# Substitutions in a minibinder against a Streptomyces caspase family protein

The target is a caspase family protein from Streptomyces.

Target sequence: MRTVNALFVGIDDYLGKPLRGCVNDVTQAESWLRGQPGLAPRVLSLHDARATRARVVEGIGTHLGRSGPGDTALLWFSGHGSARDTDDPRAATGRSESLVCHDSLREGGQPLLRDTELGALLDRIARGGAHVVAVLDCCHAGGATREDAVPGARTRGVAWQPWWGTEASGGAGGGGAW

Starting binder sequence: MTEKELREKLKKYGLDGMLPPEHDEELLKEALKVLKELLEKGEPFRVVIDKDNRKIEVINIKR

This is the structural model for those sequences.
Amino acid sequence: MRTVNALFVGIDDYLGKPLRGCVNDVTQAESWLRGQPGLAPRVLSLHDARATRARVVEGIGTHLGRSGPGDTALLWFSGHGSARDTDDPRAATGRSESLVCHDSLREGGQPLLRDTELGALLDRIARGGAHVVAVLDCCHAGGATREDAVPGARTRGVAWQPWWGTEASGGAGGGGAW
Amino acid sequence: MTEKELREKLKKYGLDGMLPPEHDEELLKEALKVLKELLEKGEPFRVVIDKDNRKIEVINIKR
């Protein structure tokens, strides 16, 4: 029996940029996980308005952070992503990729959860000996600044907003790879 | 199973190149099959679900 500390984040109800299916997808993933033989899931779910930046970061640090050797820490995020060019040498693709939390799209809202900060949070858990899996269900690779890359297709990328500031909010750590 | 083997399995199912419907139940099911295999392997992974292009990307995290 393996403990799986899981954080499911699903956001559809973004101000000005609603999505559909993100809450449904993480709900189905949670139900699937609870049905897996040989696993002992410990689930925290943050849907829509509950998925603030502060709660997501705390969920990673505290809920997933309970994970140790022999455990799995599972992050599943379904929602908007955002990417922009960066000259940071730690960004192997030349792009910074971030998760858009529920409170990031309003004017003056919270900063994005940047890939370097996410990476540092997850690296801390992995260094404690846990198996870490992150499922990122958002549009971010190469096309986040393009609103509609395929006619009729829904895009999950959001253009950079002025209130998100610079990319200075990343922590120390591996960065980039997450 | 290696990361390369997992990627070949996804390609074999033809998960790239199709325009998805707005809610893609089959892509979600395939992502869960990939997740099941990753949970069994015990190595750190990043799984990216690209619903716009019907692609699942598995990235082994070394750090």
């Amino acid at each position: 029996m393996r403990t799986v500390n899981a954080l499911f984040v699903g956001i559809d109800d973004y101000l000005g940029k609603p999505l559909r299916g993100c809450v449904n997808d993480v709900t189905q993933a949670e139900s699937w996980l609870r049905g897996q033989p040989g696993l002992a899931p410990r689930v925290l779910s943050l849907h829509d308005a509950r998925a603030t930046r502060a709660r997501v970061v705390e969920g990673i640090g505290t809920h997933l952070g309970r994970s140790g050797p022999g455990d799995t820490a599972l992050l599943w995020f379904s929602g908007h992503g955002s990417a922009r060019d960066t000259d940071d040498p730690r960004a192997a693709t030349g792009r910074s990729e971030s998760l858009v939390c529920h409170d990031s799209l309003r004017e003056g809202g919270q900063p994005l959860l940047r890939d370097t900060e996410l990476g540092a949070l997850l690296d801390r858990i992995a260094r404690g000996g846990a198996h870490v899996v992150a499922v990122l269900d958002c549009c971010h690779a190469g096309g986040a600044t393009r609103e509609d890359a395929v006619p009729g297709a829904r895009t999950r990328g959001v253009a950079w907003q002025p209130w998100w500031g610079t990319e200075a909010s990343g922590g120390a750590g591996g960065g980039g790879a997450w | 199973m290696t990361e390369k083997e997992l990627r070949e399995k996804l390609k074999k199912y033809g998960l790239d190149g199709m325009l998805p419907p707005e809610h893609d139940e089959e892509l979600l099911k395939e992502a869960l099959k990939v997740l099941k295999e990753l949970l069994e392997k015990g190595e750190p992974f990043r799984v990216v679900i690209d619903k716009d292009n019907r692609k699942i990307e598995v990235i082994n995290i070394k750090r």

All structures and effects on binding are computed estimates, untested by experiment.

## 1. E22D/I61E

Q: What's the predicted binding verdict on E22D/I61E?

A: Unfavorable: much weaker predicted binding. In the starting binder's loops, Glu22 rests against target Arg20, and Ile61 against target Ala177 and Trp178. The mutant cannot be placed reliably on the target. Shortening the first side chain or charging the second could be responsible. The starting design remains the parent sequence.

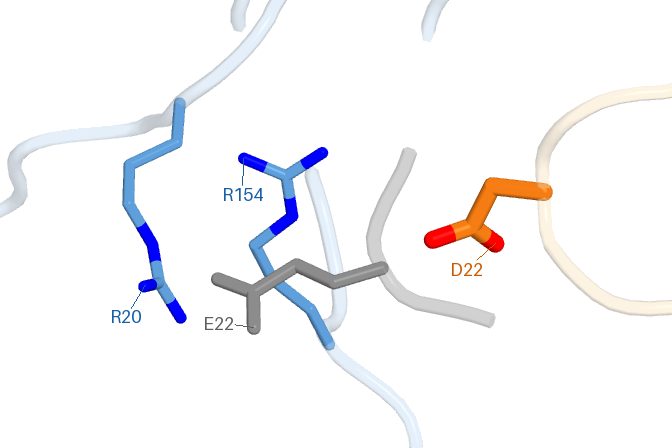
E22D overlaid on the parent pose near target Arg20 and Arg154, with the old side chain gray, the new one orange and target residues blue. Only one of the repeated predictions is pictured each time, with dashes for its possible hydrogen bonds; some don't hold up in repeat predictions, and the text doesn't count them.

## 2. E22S/L32V

Q: Does E22S/L32V weaken the modeled interaction?

A: Yes, it is predicted to weaken greatly, and no dependable pose emerges. Leu32, in the binder's second helix, nestles against target Ala29, Trp32 and Trp76. Valine is shorter and less suited to helices, but serine may also forfeit Glu22's contact with target Arg20. Neither substitution is kept.

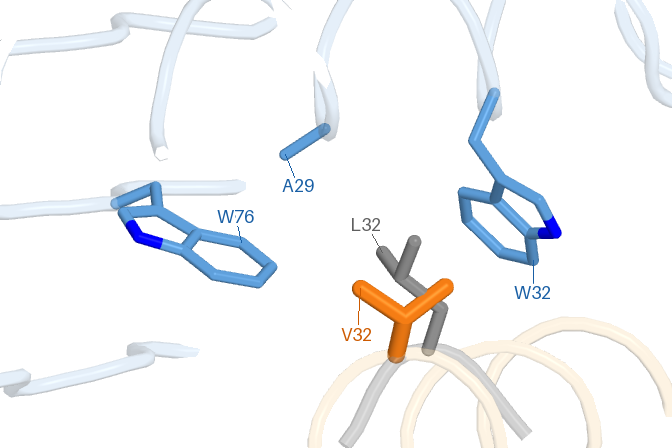
L32V beside target Ala29, Trp32 and Trp76.

## 3. L19A

Q: How's predicted binding affected by L19A?

A: Positively, and this mutant becomes the parent sequence. Neither leucine nor alanine at this loop position holds a steady target contact, so the benefit seems indirect. The binder shifts, bringing its Met1 against target Arg106 and Glu107, while its His23 loses target Asn24. Binder Lys51 also parts from target Arg156, possibly easing repulsion between positive charges.

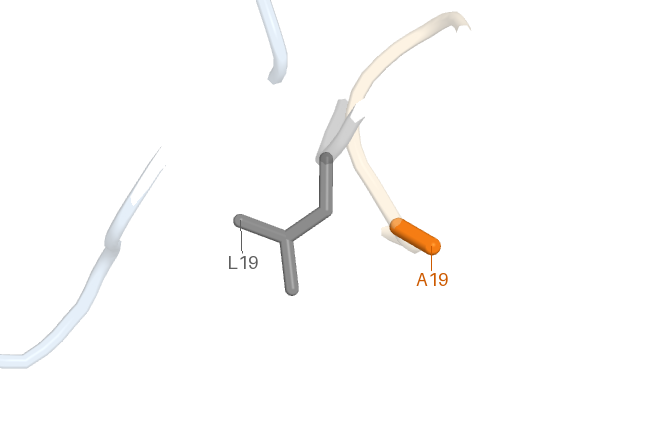
L19A with the earlier binder overlaid on the new pose and no target residue close enough to draw.

## 4. K41E/V48T

Q: What's the predicted binding verdict on K41E/V48T?

A: Favorable: stronger predicted binding. In the binder's second helix, Lys41 only grazes target Pro162, whereas Glu41 makes a backbone hydrogen bond with target His131. Position 48, in the first strand, brushes target Leu136 either way. The pose shifts, and binder Ile59 meets target Ala153. Neither substitution can be credited alone, and both carry forward.

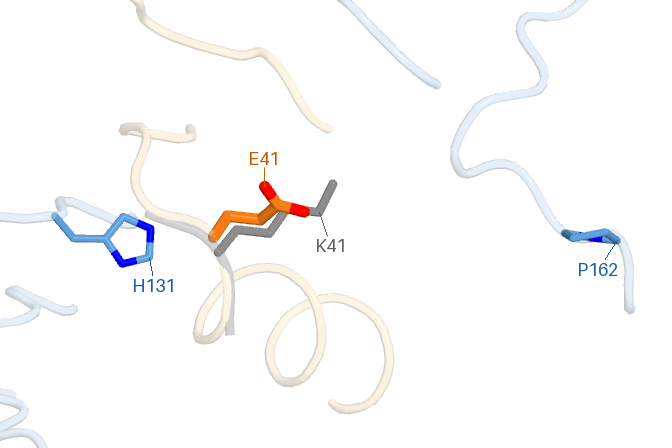
K41E with target His131 and Pro162.

## 5. L38I/R54T

Q: Does L38I/R54T weaken the modeled interaction?

A: Yes, the predicted loss is large, so both are dropped. Position 38 in the second helix trades a backbone hydrogen bond with target His131 for packing against target Val133. In the binder's second strand, Arg54 lies against target Val158, while Thr54 merely skims target Asp137 and Cys138. The binder moves and loses further backbone bonds to target His131 and Val132, plausibly outweighing its new contacts.

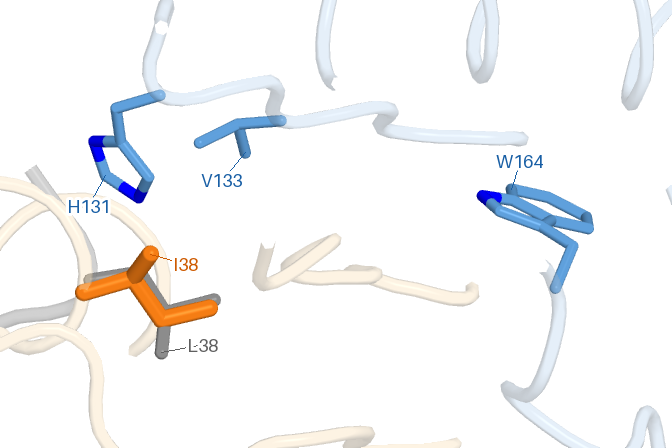
L38I near target His131, Val133 and Trp164.

## 6. H23N/E30W

Q: How's predicted binding affected by H23N/E30W?

A: Negatively, so the parent sequence stands. The binder's loop residue His23 hydrogen-bonds to target Asp25, and its helical Glu30 forms a salt bridge with target Arg156. Neither replacement keeps a steady contact as the pose shifts. Asparagine may lack the reach, and tryptophan cannot supply the negative charge.

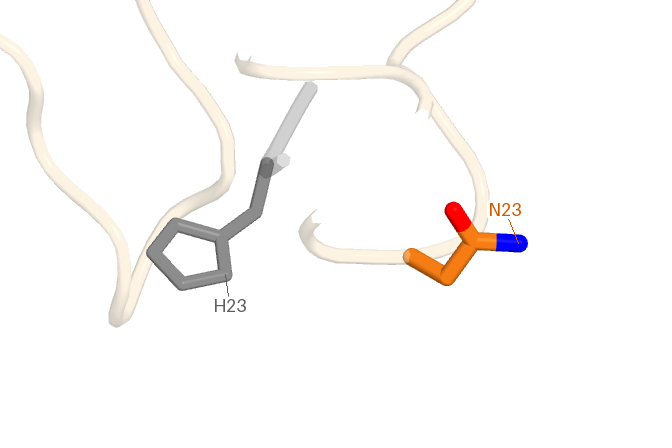
H23N with the earlier binder overlaid on the new pose and no target residue within drawing range.

## 7. P44V/F45L

Q: What's the predicted binding verdict on P44V/F45L?

A: Unfavorable: far weaker predicted binding, and the pair is discarded. The local contacts do not explain it. In the binder's first strand, Val44 packs against target Ala126 and Val132, where proline makes little contact, and Leu45 preserves the backbone bonds to target Val132 and Ala134. The pose does shift, separating binder Ile59 from target Ala153.

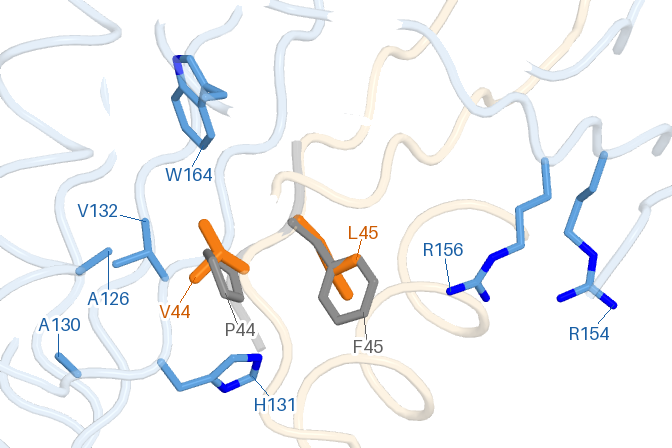
P44V/F45L among target residues including Ala126, His131 and Val132.

## 8. Y13N/V34I

Q: Does Y13N/V34I weaken the modeled interaction?

A: Yes, weaker binding is expected, and neither is retained. Tyr13, in the binder's first helix, lies against target Leu105 and Leu112. Asparagine keeps the backbone bond to target Ser82 and adds a hydrogen bond to target Arg84, but gives up that hydrophobic packing. This may be the cost, although position 34 in the second helix also moves from target Arg156 to Arg154.

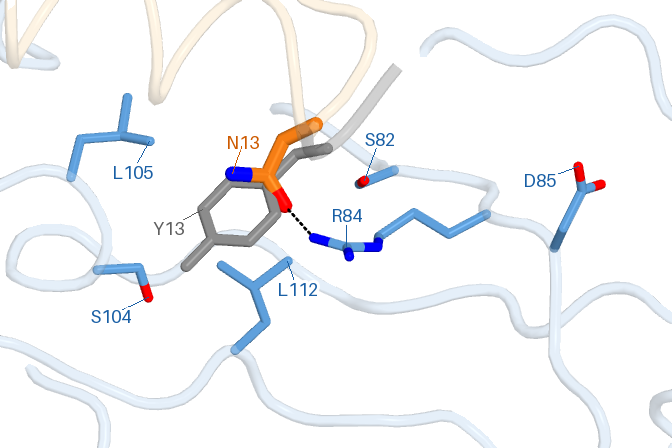
Y13N with target residues including Ser82, Arg84, Leu105 and Leu112.

## 9. D16E/L32R

Q: How's predicted binding affected by D16E/L32R?

A: Negatively, leaving the parent sequence unchanged. Binder Arg32 still touches target Trp32 and Trp76 but loses Ala29, and nearby binder Glu25 and Leu28 lose target Gln28. A charged side chain probably suits this hydrophobic patch poorly. Loop position 16 loses only a glancing contact with target Lys17, though it may contribute.

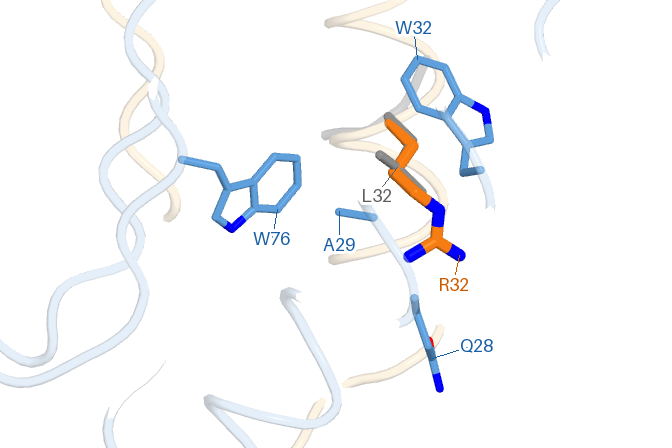
L32R beside target Gln28, Ala29, Trp32 and Trp76.

## 10. D16Y

Q: What's the predicted binding verdict on D16Y?

A: Unfavorable: much weaker predicted binding, so aspartate stays. Like aspartate, tyrosine hardly touches target Lys17, and it only brushes target Arg146, Thr155 and Gly157. The binder shifts, and its Met1, Lys9 and Leu10 lose contacts with the target loop spanning Ser104 to Arg106. The bulky ring may unsettle the pose without finding a pocket.

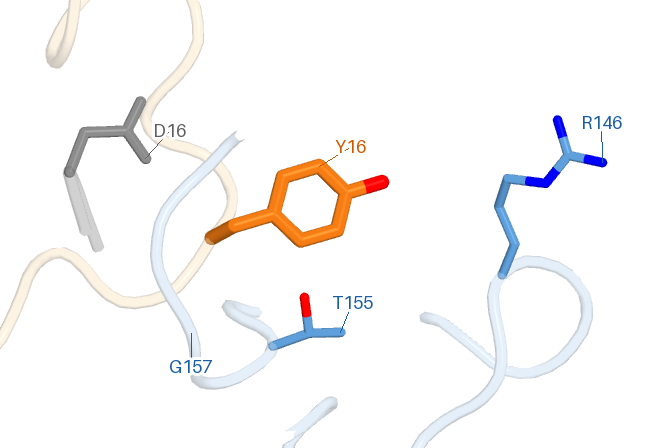
D16Y near target Arg146, Thr155 and Gly157, with the earlier binder overlaid on the new pose.

## 11. E41K/P44F

Q: Does E41K/P44F weaken the modeled interaction?

A: No, it is predicted to tighten, and both substitutions enter the parent sequence. Binder Phe44 settles against target Leu122, Asp123, Ala126 and Val132, a surface proline scarcely reaches, and binder Glu43 gains backbone pairing with target Val132. Restoring lysine at 41 removes that position's bond to target His131. The ring's packing is the likelier source of the gain, though it is not tested alone.

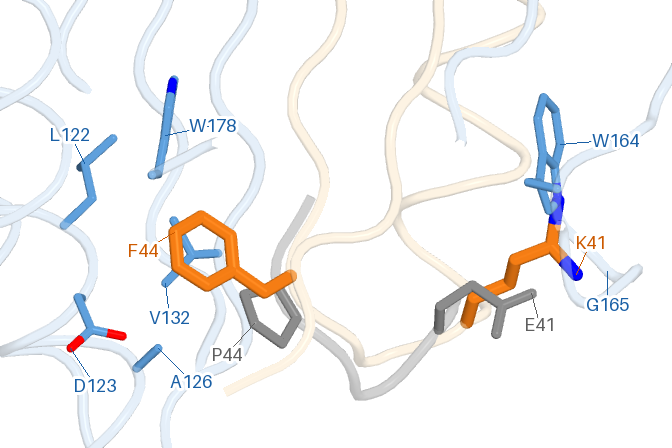
E41K/P44F with target residues including Leu122, Asp123, Ala126 and Val132.

## 12. I56H

Q: How's predicted binding affected by I56H?

A: Very negatively, and the mutant is set aside. Ile56, in the binder's second strand, both packs against target Arg156 and pairs with its backbone. With histidine, no reliable pose is found. A branched aliphatic side chain favors strand geometry, which a polar ring may support less well.

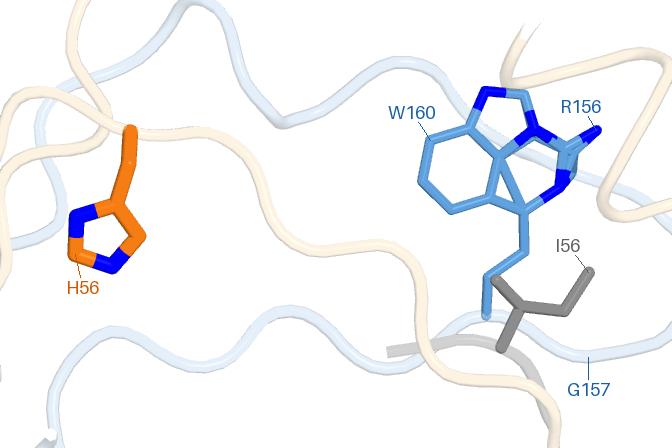
I56H overlaid on the parent pose near target Arg156, Gly157 and Trp160.

## 13. L39A/I56Y

Q: What's the predicted binding verdict on L39A/I56Y?

A: Unfavorable: far weaker predicted binding, with no trustworthy placement, so neither is kept. Leu39, in the binder's second helix, leans on target Trp32 and makes a backbone hydrogen bond with target Arg2. Alanine would cover less of the tryptophan, while tyrosine again puts a ring where binder Ile56 meets target Arg156. Either could explain the loss.

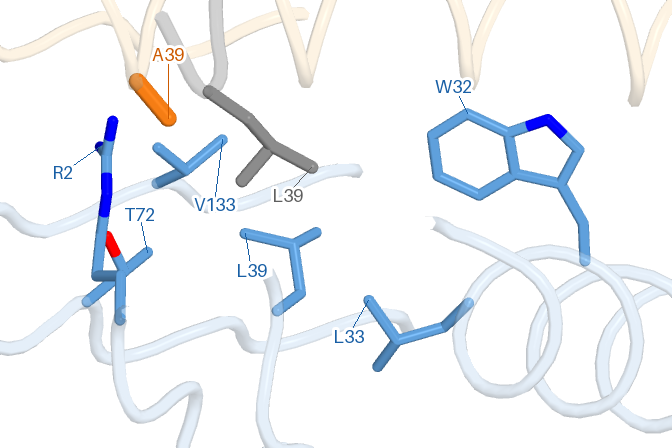
L39A among target residues including Arg2, Trp32 and Val133.

## 14. M18Y/N60Q

Q: Does M18Y/N60Q weaken the modeled interaction?

A: No, predicted binding is essentially unaffected, and the parent sequence stays. The binder's loop residue Met18 only grazes target Lys17. Tyr18 makes a backbone hydrogen bond there and packs against target Lys17, His80, Cys139 and Ala141. Binder Leu15 loses target Leu105, perhaps offsetting this. Position 60, in the second strand, has no steady contact either way.

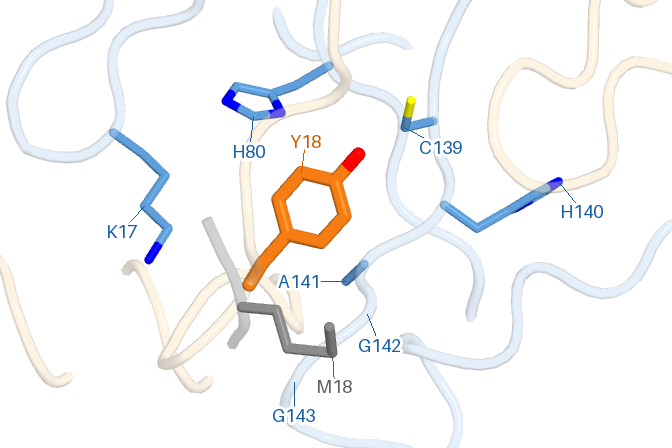
M18Y with target residues including Lys17, His80, Cys139 and Ala141.

## 15. I49L

Q: How's predicted binding affected by I49L?

A: It isn't, really, so isoleucine remains. Leucine at this first-strand position keeps the backbone pairing with target Leu136 and the packing against target Val135 and Asp137, but loses target Trp76. New contacts elsewhere, with target Cys139 and Trp178, may compensate.

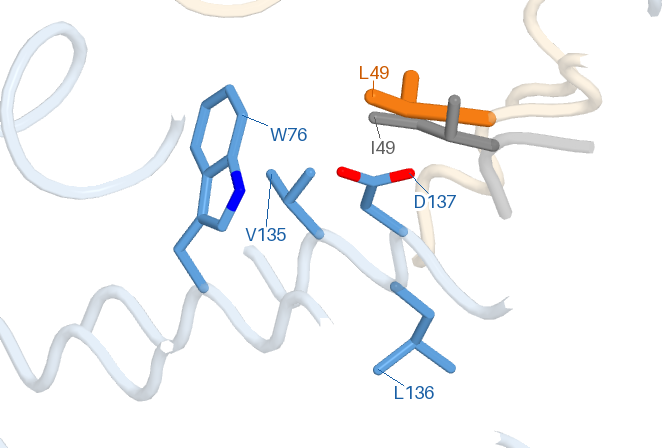
I49L beside target Trp76, Val135, Leu136 and Asp137.

## The resulting design and what the target wants

The best design is mutant 11, predicted to bind far better than the start. It carries L19A/P44F/V48T, with position 41 back at lysine.

Final binder sequence: MTEKELREKLKKYGLDGMAPPEHDEELLKEALKVLKELLEKGEFFRVTIDKDNRKIEVINIKR

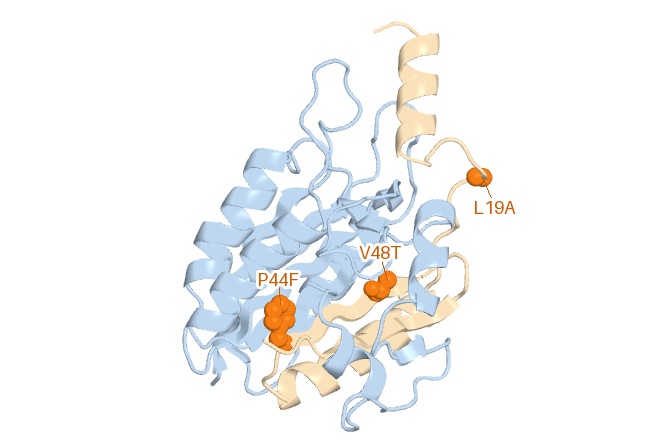
The final complex, with the target pale blue, the binder pale orange and side chains that differ from the start as orange spheres.

The predictions favor a binder whose Glu43, Phe45, Val47 and Ile49 pair their backbones with the target strand from Val132 to Leu136, with a large hydrophobic ring at 44 against target Leu122 and Ala126. Position 49 accepts isoleucine or leucine. Alongside, they favor helical leucines at binder positions 28, 32, 35 and 39, covering target Trp32 and Trp76.

Around this core, the favored binder keeps aromatic Tyr13 against target Leu105 and Leu112, branched Ile56 against target Arg156, hydrogen-bonding His23 by target Asp25, and positive Lys51 by target Asp25 and Asp137. Alanine is preferred to leucine at binder position 19.

The predictions argue against tyrosine at binder position 16 and histidine at 56. Less certainly, because these substitutions come in pairs, they disfavor tyrosine at 56, shrinking or charging the helical leucines, and replacing binder Tyr13, Glu22, His23 or Phe45.